User: The target is an ADF-H domain-containing protein from Agaricomycetes.

Target sequence: MSRTVDIPQELKTALRKFRFARRDAGHAALVVKINKQKLIMEEVEQYDDISIEDLAEELPENSPRYVLLSYELIHSDGRKSFPLVLLNWAPTSSEMGLLTLHASALIDFQNTADVSKVIEVRDGAEGLTKESIDQKLLHG

Starting minibinder: SRRERIRRQLRRAAEKALVLLPRLRDRRLARRFYRQFQEYRRRGDLKAFYAARRQLRAAVKAQ

In silico complex, binder last:
């Protein structure tokens, strides 16, 4: 099956650079969207240090995004780790054509970004909190 | 460049803050937030901008 949405080499390079960047504090995020007219994925923004609350506010209420997140996870013993997580930002208020296109390319993005943990976010900014991410990462 | 990214991020953050300001019923407090946003944007202080925006959202939720 031919791919409907292209992932440009520049984006692949940015994804690899993001994955291998050194992390010692805070959350980082790389935000990607589909350009419906060109049928390509595009980098929207990269945050080097952003809180989950601020990130949730930056994300659009009515459009889907793929968010590659380096998450500062603090374990019960105080140890820090920085797992990579794919936030599948897909607010239910988004246009159905955009949601369909976003869903059809999700696996290709996930494989290209080489990220295994996916967190679904469908309820907008209220559904994206540090507490909700902690629960999913500490409980599976 | 880093400066261009910070300016872009401040512009986007400001757009979101301007959606919130009309929702705050206390108009004197809203003007105070607006002045803070202008100052932090002028200084290029993204972290302070984000913090002020979080305070504004909390004030809107509390009313």
């Amino acid at each position: 099956m031919s791919r409907t949405v292209d992932i440009p080499q520049e984006l692949k390079t940015a994804l690899r650079k993001f994955r291998f960047a050194r992390r010692d504090a805070g959350h980082a995020a790389l935000v990607v969207k589909i350009n419906k007219q060109k049928l390509i994925m595009e980098e929207v923004e990269q945050y080097d240090d952003i809180s989950i609350e601020d990130l949730a506010e930056e994300l659009p209420e009515n459009s889907p995004r793929y968010v590659l997140l380096s998450y500062e996870l603090i374990h019960s013993d105080g140890r820090k780790s920085f797992p990579l997580v794919l936030l599948n930002w897909a607010p239910t208020s988004s246009e159905m054509g955009l949601l369909t296109l976003h869903a059809s390319a999700l696996i290709d993005f996930q494989n290209t970004a080489d990220v295994s943990k996916v967190i679904e976010v469908r309820d907008g900014a209220e559904g994206l909190t540090k507490e909700s991410i902690d629960q999913k990462l500490l409980h599976g | 460049s880093r400066r261009e990214r910070i300016r872009r991020q401040l512009r986007r953050a400001a757009e979101k803050a301007l959606v919130l300001l009309p929702r705050l019923r206390d108009r004197r407090l809203a003007r105070r937030f607006y002045r803070q946003f202008q100052e932090y944007r002028r200084r290029g202080d993204l972290k302070a901008f984000y913090a002020a925006r979080r305070q504004l959202r909390a004030a809107v939720k509390a009313q």

Reply: All structures and outcomes discussed here are computed predictions, not laboratory measurements.

User: Explain what the binder substitution R12Y does to binding.

Reply: It leaves predicted binding about unchanged. R12, on the binder's first helix, forms a salt bridge with target E45 and rests against E58, while tyrosine only grazes both. That bridge appears dispensable. The starting design remains the template.

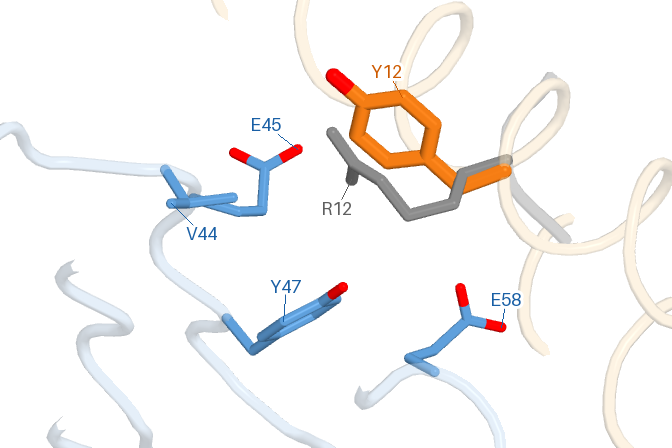
R12Y beside target E45, Y47 and E58, with the old side chain in gray, the new one in orange and target residues in blue. Dashes in these pictures mark polar contacts in a single prediction; the text counts only contacts that most of the models share.

User: Were the binder to carry R12Q, how would it fare against the template?

Reply: Likely better. Glutamine also gives up the bridge to target E45 and makes only faint contact with E45, Y47 and E58, so the contacts do not explain the gain. R12Q is carried forward in the new template.

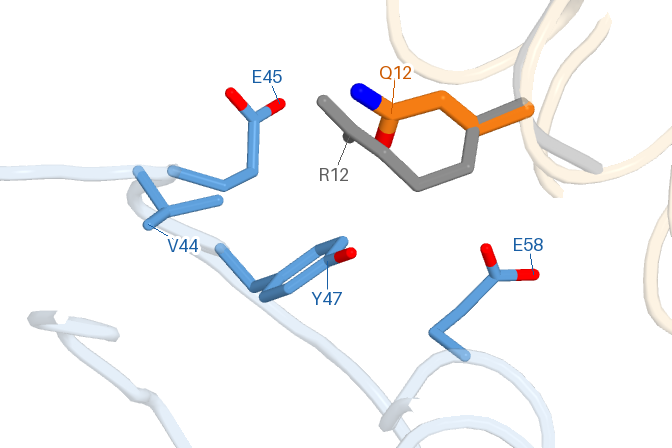
R12Q near target E45, Y47 and E58.

User: Verdict on K16A+K47L?

Reply: Strongly detrimental, by prediction. On the first helix, binder K16 lies against target E57 and hydrogen-bonds to its backbone, whereas alanine makes no lasting contact. On the third helix, leucine gives up the salt bridge from binder K47 to target D49. Binder R53 also stops packing against target E57, though binder Q12 gains a hydrogen bond to target E58. Either substitution could be responsible.

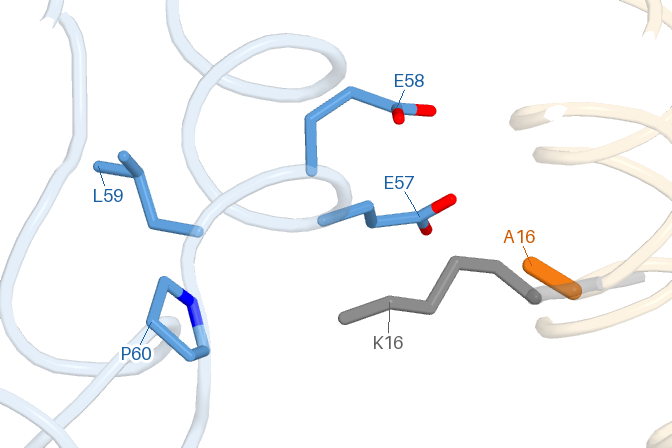
K16A near target E57, E58 and L59.

User: What does K16H do to binding?

Reply: It is predicted to impair binding. Histidine settles against target E58, losing both the packing and the backbone hydrogen bond at E57. A new hydrogen bond from binder Q12 to target E58 apparently does not compensate. Close contact with target E57 may be what this position needs.

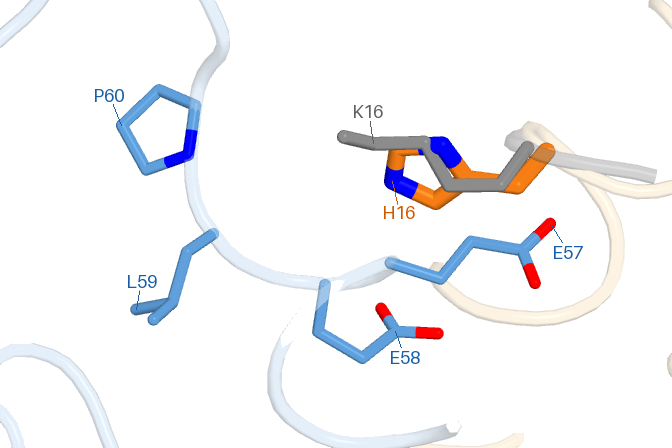
K16H beside target E57, E58 and L59.

User: How would a design with P22A+Y50L compare with the template?

Reply: Likely far worse. Binder position 22, in the first helix, has no stable target contact as proline or alanine. On the third helix, leucine sits against target I50 and D54 as tyrosine does, but binder R53 and R54 lose their packing against target E57 and D54, respectively. Binder R2 gains a bridge to target D48. Removing the ring may unsettle its neighbours, although an effect of P22A on helix shape cannot be excluded.

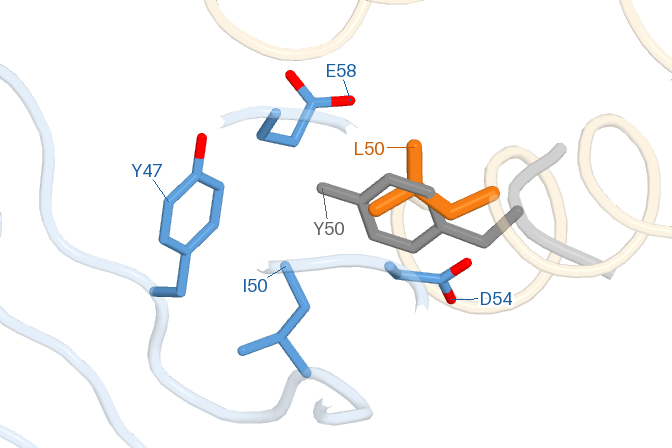
Y50L among target Y47, I50, D54 and E58.

User: Verdict on K16M+Y50F?

Reply: The prediction is strongly detrimental. Methionine only brushes target E57 and E58, without lysine's backbone hydrogen bond. Phenylalanine keeps tyrosine's contacts with target I50 and D54 and adds E58, to which binder Q12 now hydrogen-bonds. The visible losses are at binder position 16, but this design alone cannot separate the two substitutions.

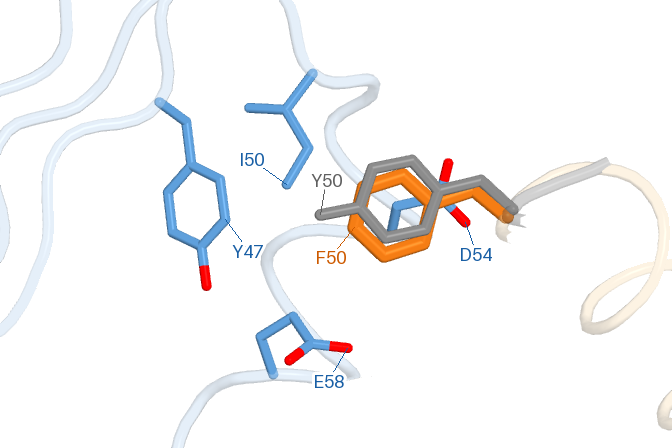
Y50F with target Y47, I50, D54 and E58.

User: Explain the effect of R53K.

Reply: It impairs modelled binding. Lysine at this third-helix position keeps the salt bridge to target E58 but lacks arginine's packing against E57. The binder also shifts: its R8 and Q9 let go of target E45, and Q9 bonds to the backbone of target D48 and D49. Arginine's broad, flat end may help seat the binder in a way that charge alone does not.

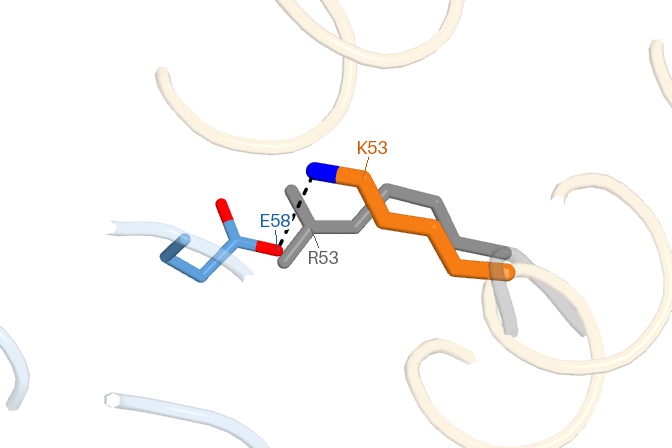
R53K near target E58, with the old binder overlaid on the new pose.

User: Were the binder to carry Y50R, how would it fare?

Reply: Likely much worse than the template. Arginine still lies against target I50 and D54 and even adds a salt bridge to E58, so the contacts offer no clear reason. One inference is that this spot, beside a hydrophobic isoleucine, suits a rigid aromatic ring better than a flexible charged chain.

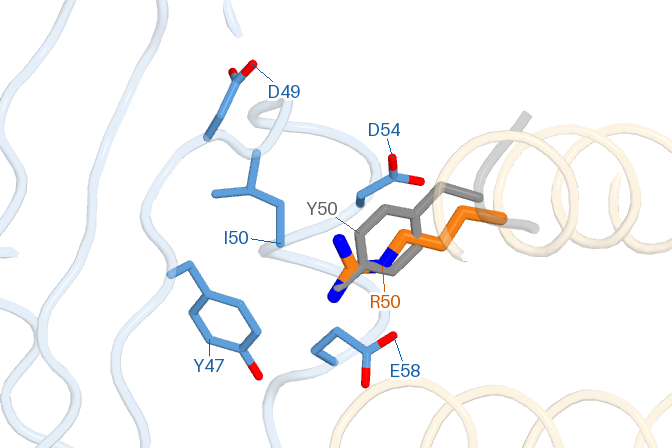
Y50R among target Y47, I50, D54 and E58.

User: And the verdict on Y50I?

Reply: Strongly detrimental in the predictions. The binder's isoleucine touches target Y47 and D54 but loses target I50. Binder Q9, K16 and R53 each give up an interaction, while binder R2 and R5 find new ones at target D48 and Q46. A short, branched side chain seems a poor stand-in for the ring.

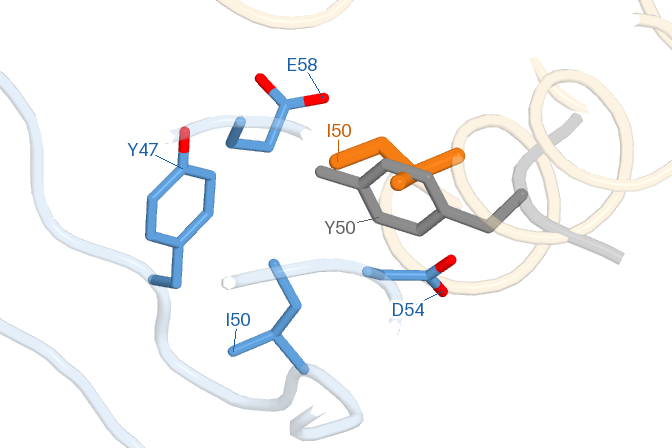
Y50I beside target Y47, I50, D54 and E58.

User: What does R57K do to binding?

Reply: It is predicted to enhance binding. Binder R57, on the third helix, packs against and forms salt bridges with target E53 and E57. Lysine keeps just the bridge to E57, so the improvement is not evident from the contacts. The template now carries R12Q+R57K.

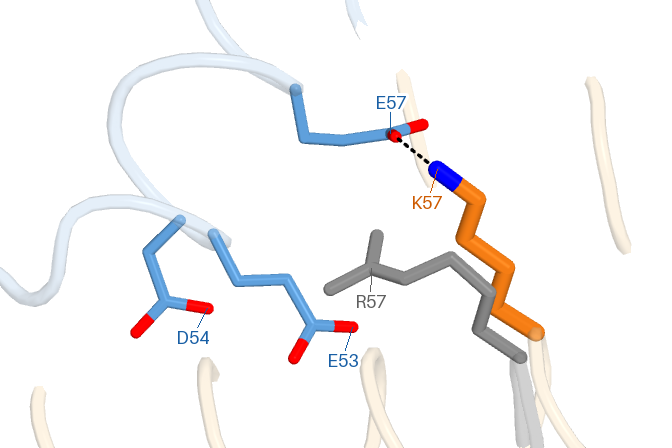
R57K facing target E53, D54 and E57.

User: How would R53L fare relative to that template?

Reply: Likely far worse. Arginine bridges to target E58 and leans on E57, while leucine holds on to nothing. Nearby contacts rearrange too, with binder K16 trading its hydrogen bonds to the backbone of target E57 and L59 for a bridge to E58. Taken with R53K, this suggests that both arginine's charge and its reach matter here.

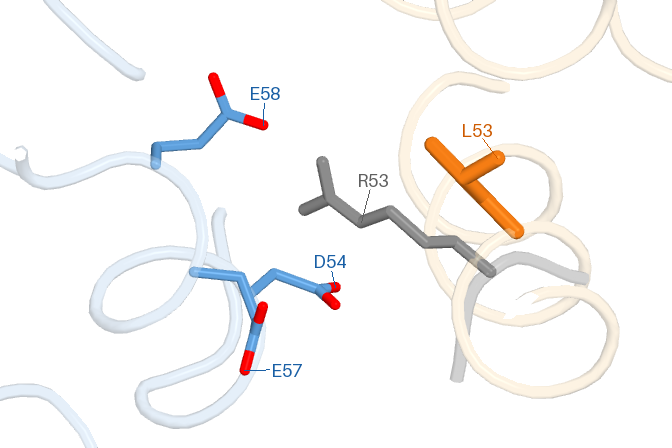
R53L near target D54, E57 and E58.

User: Verdict on Y50F alone?

Reply: Neutral, as computed, so the template stays. Phenylalanine covers target I50 and D54 and extends to E58. Elsewhere, binder R2 gains a bridge to target D48, and binder K16 loses its bond to the backbone of target L59. Tyrosine's hydroxyl looks unnecessary. This also points to K16M as the liability in K16M+Y50F, although the template has since changed.

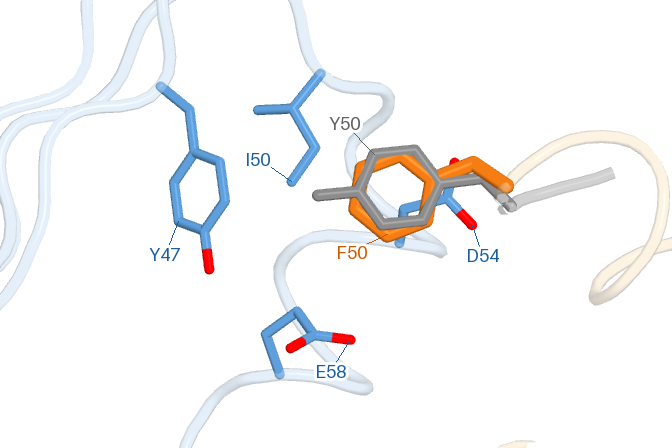
Y50F among target Y47, I50, D54 and E58.

User: Explain what A13Y does.

Reply: It severely impairs predicted binding. Binder A13, on the first helix, sits just within reach of target E58. With tyrosine there, the binder cannot be placed reliably, so there are no new contacts to interpret. Plausibly the gap is too narrow for a large ring.

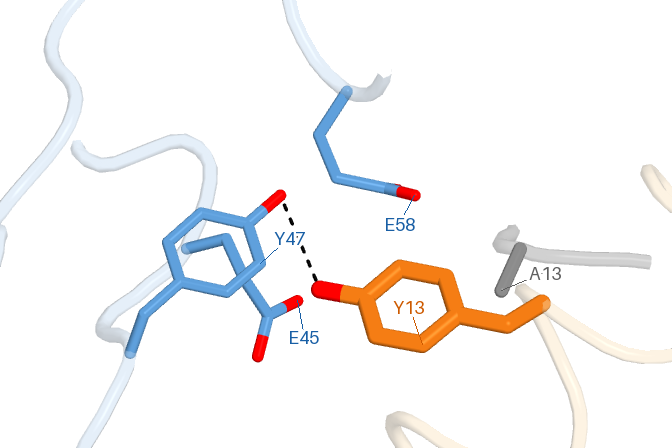
A13Y with target E45, Y47 and E58.

User: Were the binder to carry Y50T, how would it do?

Reply: Likely far worse than the template. Tyrosine rests on target I50 and D54, but the threonine design yields no trustworthy arrangement of the complex. A small, polar, branched residue probably cannot supply the broad surface of an aromatic ring.

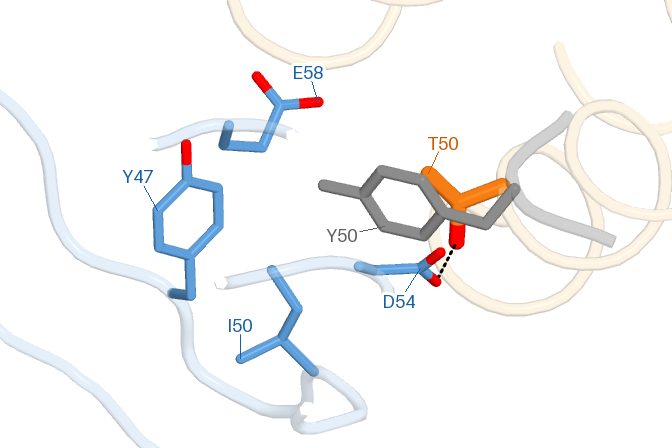
Y50T with target Y47, I50, D54 and E58.

User: Verdict on R8Q?

Reply: Predicted to be detrimental. Binder R8, on the first helix, forms a salt bridge with target E45, and glutamine reduces this to an uncharged partner's hydrogen bond. The charge seems to count, perhaps especially as binder position 12 no longer offers that glutamate an arginine.

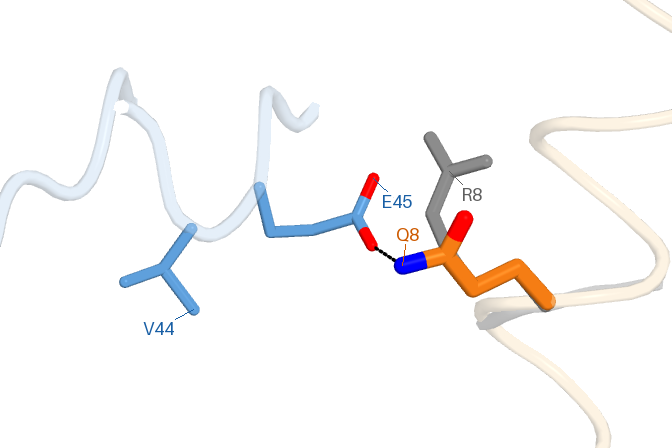
R8Q beside target V44 and E45.

User: What does R54K do to binding?

Reply: It is expected to impair binding greatly. Binder R54, on the third helix, lies across target E53 and D54 and bridges to D54. Lysine turns to E53 alone, and binder K16 loses its bond to the backbone of target L59. Since the charge is unchanged, the loss probably reflects arginine's particular fit against target D54.

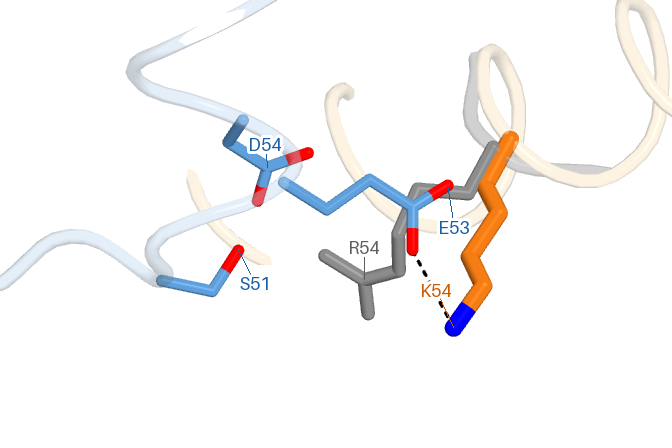
R54K near target S51, E53 and D54.

User: How would L20H+Y50F fare against the template?

Reply: Likely better. On the first helix, binder L20 hardly reaches target E57, whereas histidine hydrogen-bonds to it. Phenylalanine again packs against target I50, D54 and E58. Binder R53 gains bridges to target D54 and E57, and binder Q12 bonds to the backbone of target E58, though binder K16 releases target L59. Y50F alone is neutral on the same template, so the gain appears to need L20H, by itself or together with phenylalanine. Both substitutions join the template.

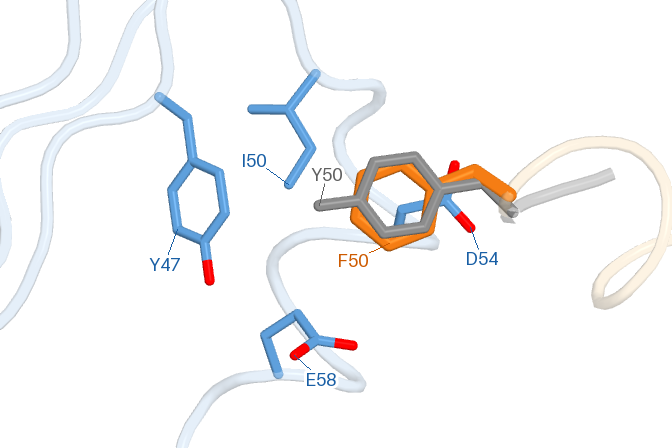
Y50F beside target Y47, I50, D54 and E58.

User: Verdict on K57I?

Reply: Neutral, by prediction. Isoleucine stays against target E57 but cannot form lysine's bridges to E53 and E57. Binder R53 also loses its bridges to target D54 and E57, while binder H20 gains packing against target E57 and binder K16 regains the backbone of target L59. These changes may offset one another, and charge seems optional here. The template keeps lysine.

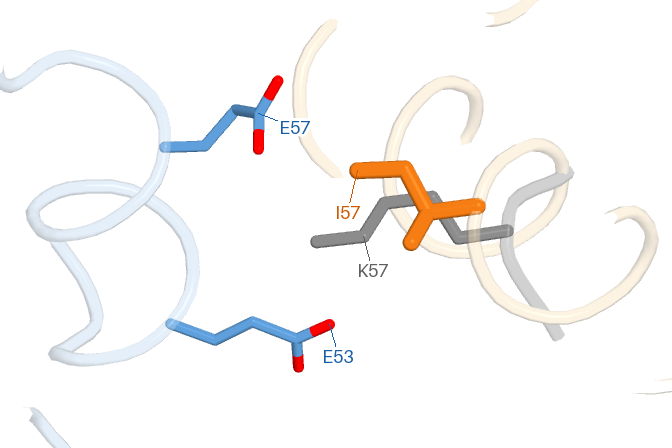
K57I facing target E53 and E57.

User: Explain what K16L+K47Q does to binding.

Reply: It leaves modelled binding about the same, and the template is unchanged. Leucine loses the backbone hydrogen bond to target E57 but preserves the packing against E57 and E58. Glutamine replaces the salt bridge to target D49 with a hydrogen bond to its backbone. Alanine, histidine and methionine at binder position 16 all lose close contact with target E57, so packing may matter more there than charge, though the paired substitutions and differing templates leave this uncertain.

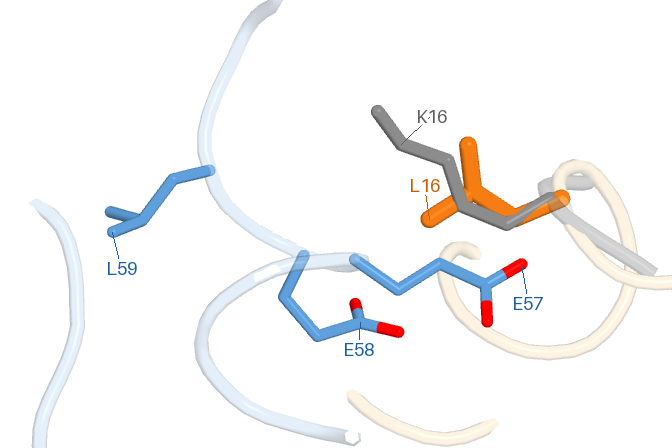
K16L beside target E57, E58 and L59.

User: Which design is best overall?

Reply: The one carrying R12Q+L20H+Y50F+R57K. It is predicted to bind far better than the starting design, and its interface is modelled with confidence.

Final sequence: SRRERIRRQLRQAAEKALVHLPRLRDRRLARRFYRQFQEYRRRGDLKAFFAARRQLKAAVKAQ

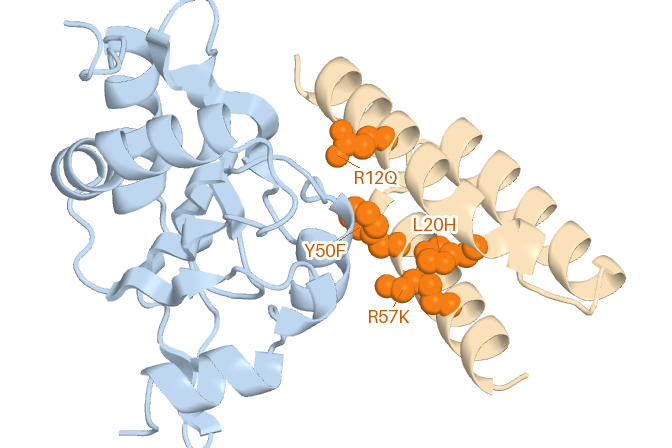
The whole final complex, with the target in pale blue, the binder in pale orange and side chains that differ from the start as orange spheres.

User: What does this target want from a binder?

Reply: The predictions favor a positively charged face with an aromatic ring set in it, presented by the first and third helices to the target's acidic stretch from E45 to E58.

On the binder's third helix, they favor phenylalanine or tyrosine at position 50, against target I50 and D54, and arginines at 53 and 54 to engage target D54, E57 and E58. Binder position 57 is more permissive: lysine is preferred to arginine, and isoleucine does about as well as lysine. Binder position 47 reaches target D49 with lysine, or with glutamine in the K16L design.

On the binder's first helix, R5 pairs with target D48 and Q9 contacts target E45, Q46 and Y47, though neither is tested by substitution. The predictions favor arginine at binder position 8 for target E45, glutamine at 12 and a small residue at 13. Binder position 16 seems to need a side chain that packs against target E57, such as lysine or leucine, and histidine at 20, alongside binder F50, adds a hydrogen bond to the same glutamate.

They argue against bulk at binder position 13, nonaromatic residues at 50, removing the charge at 8 or 53, and treating lysine as equivalent to arginine at 53 or 54.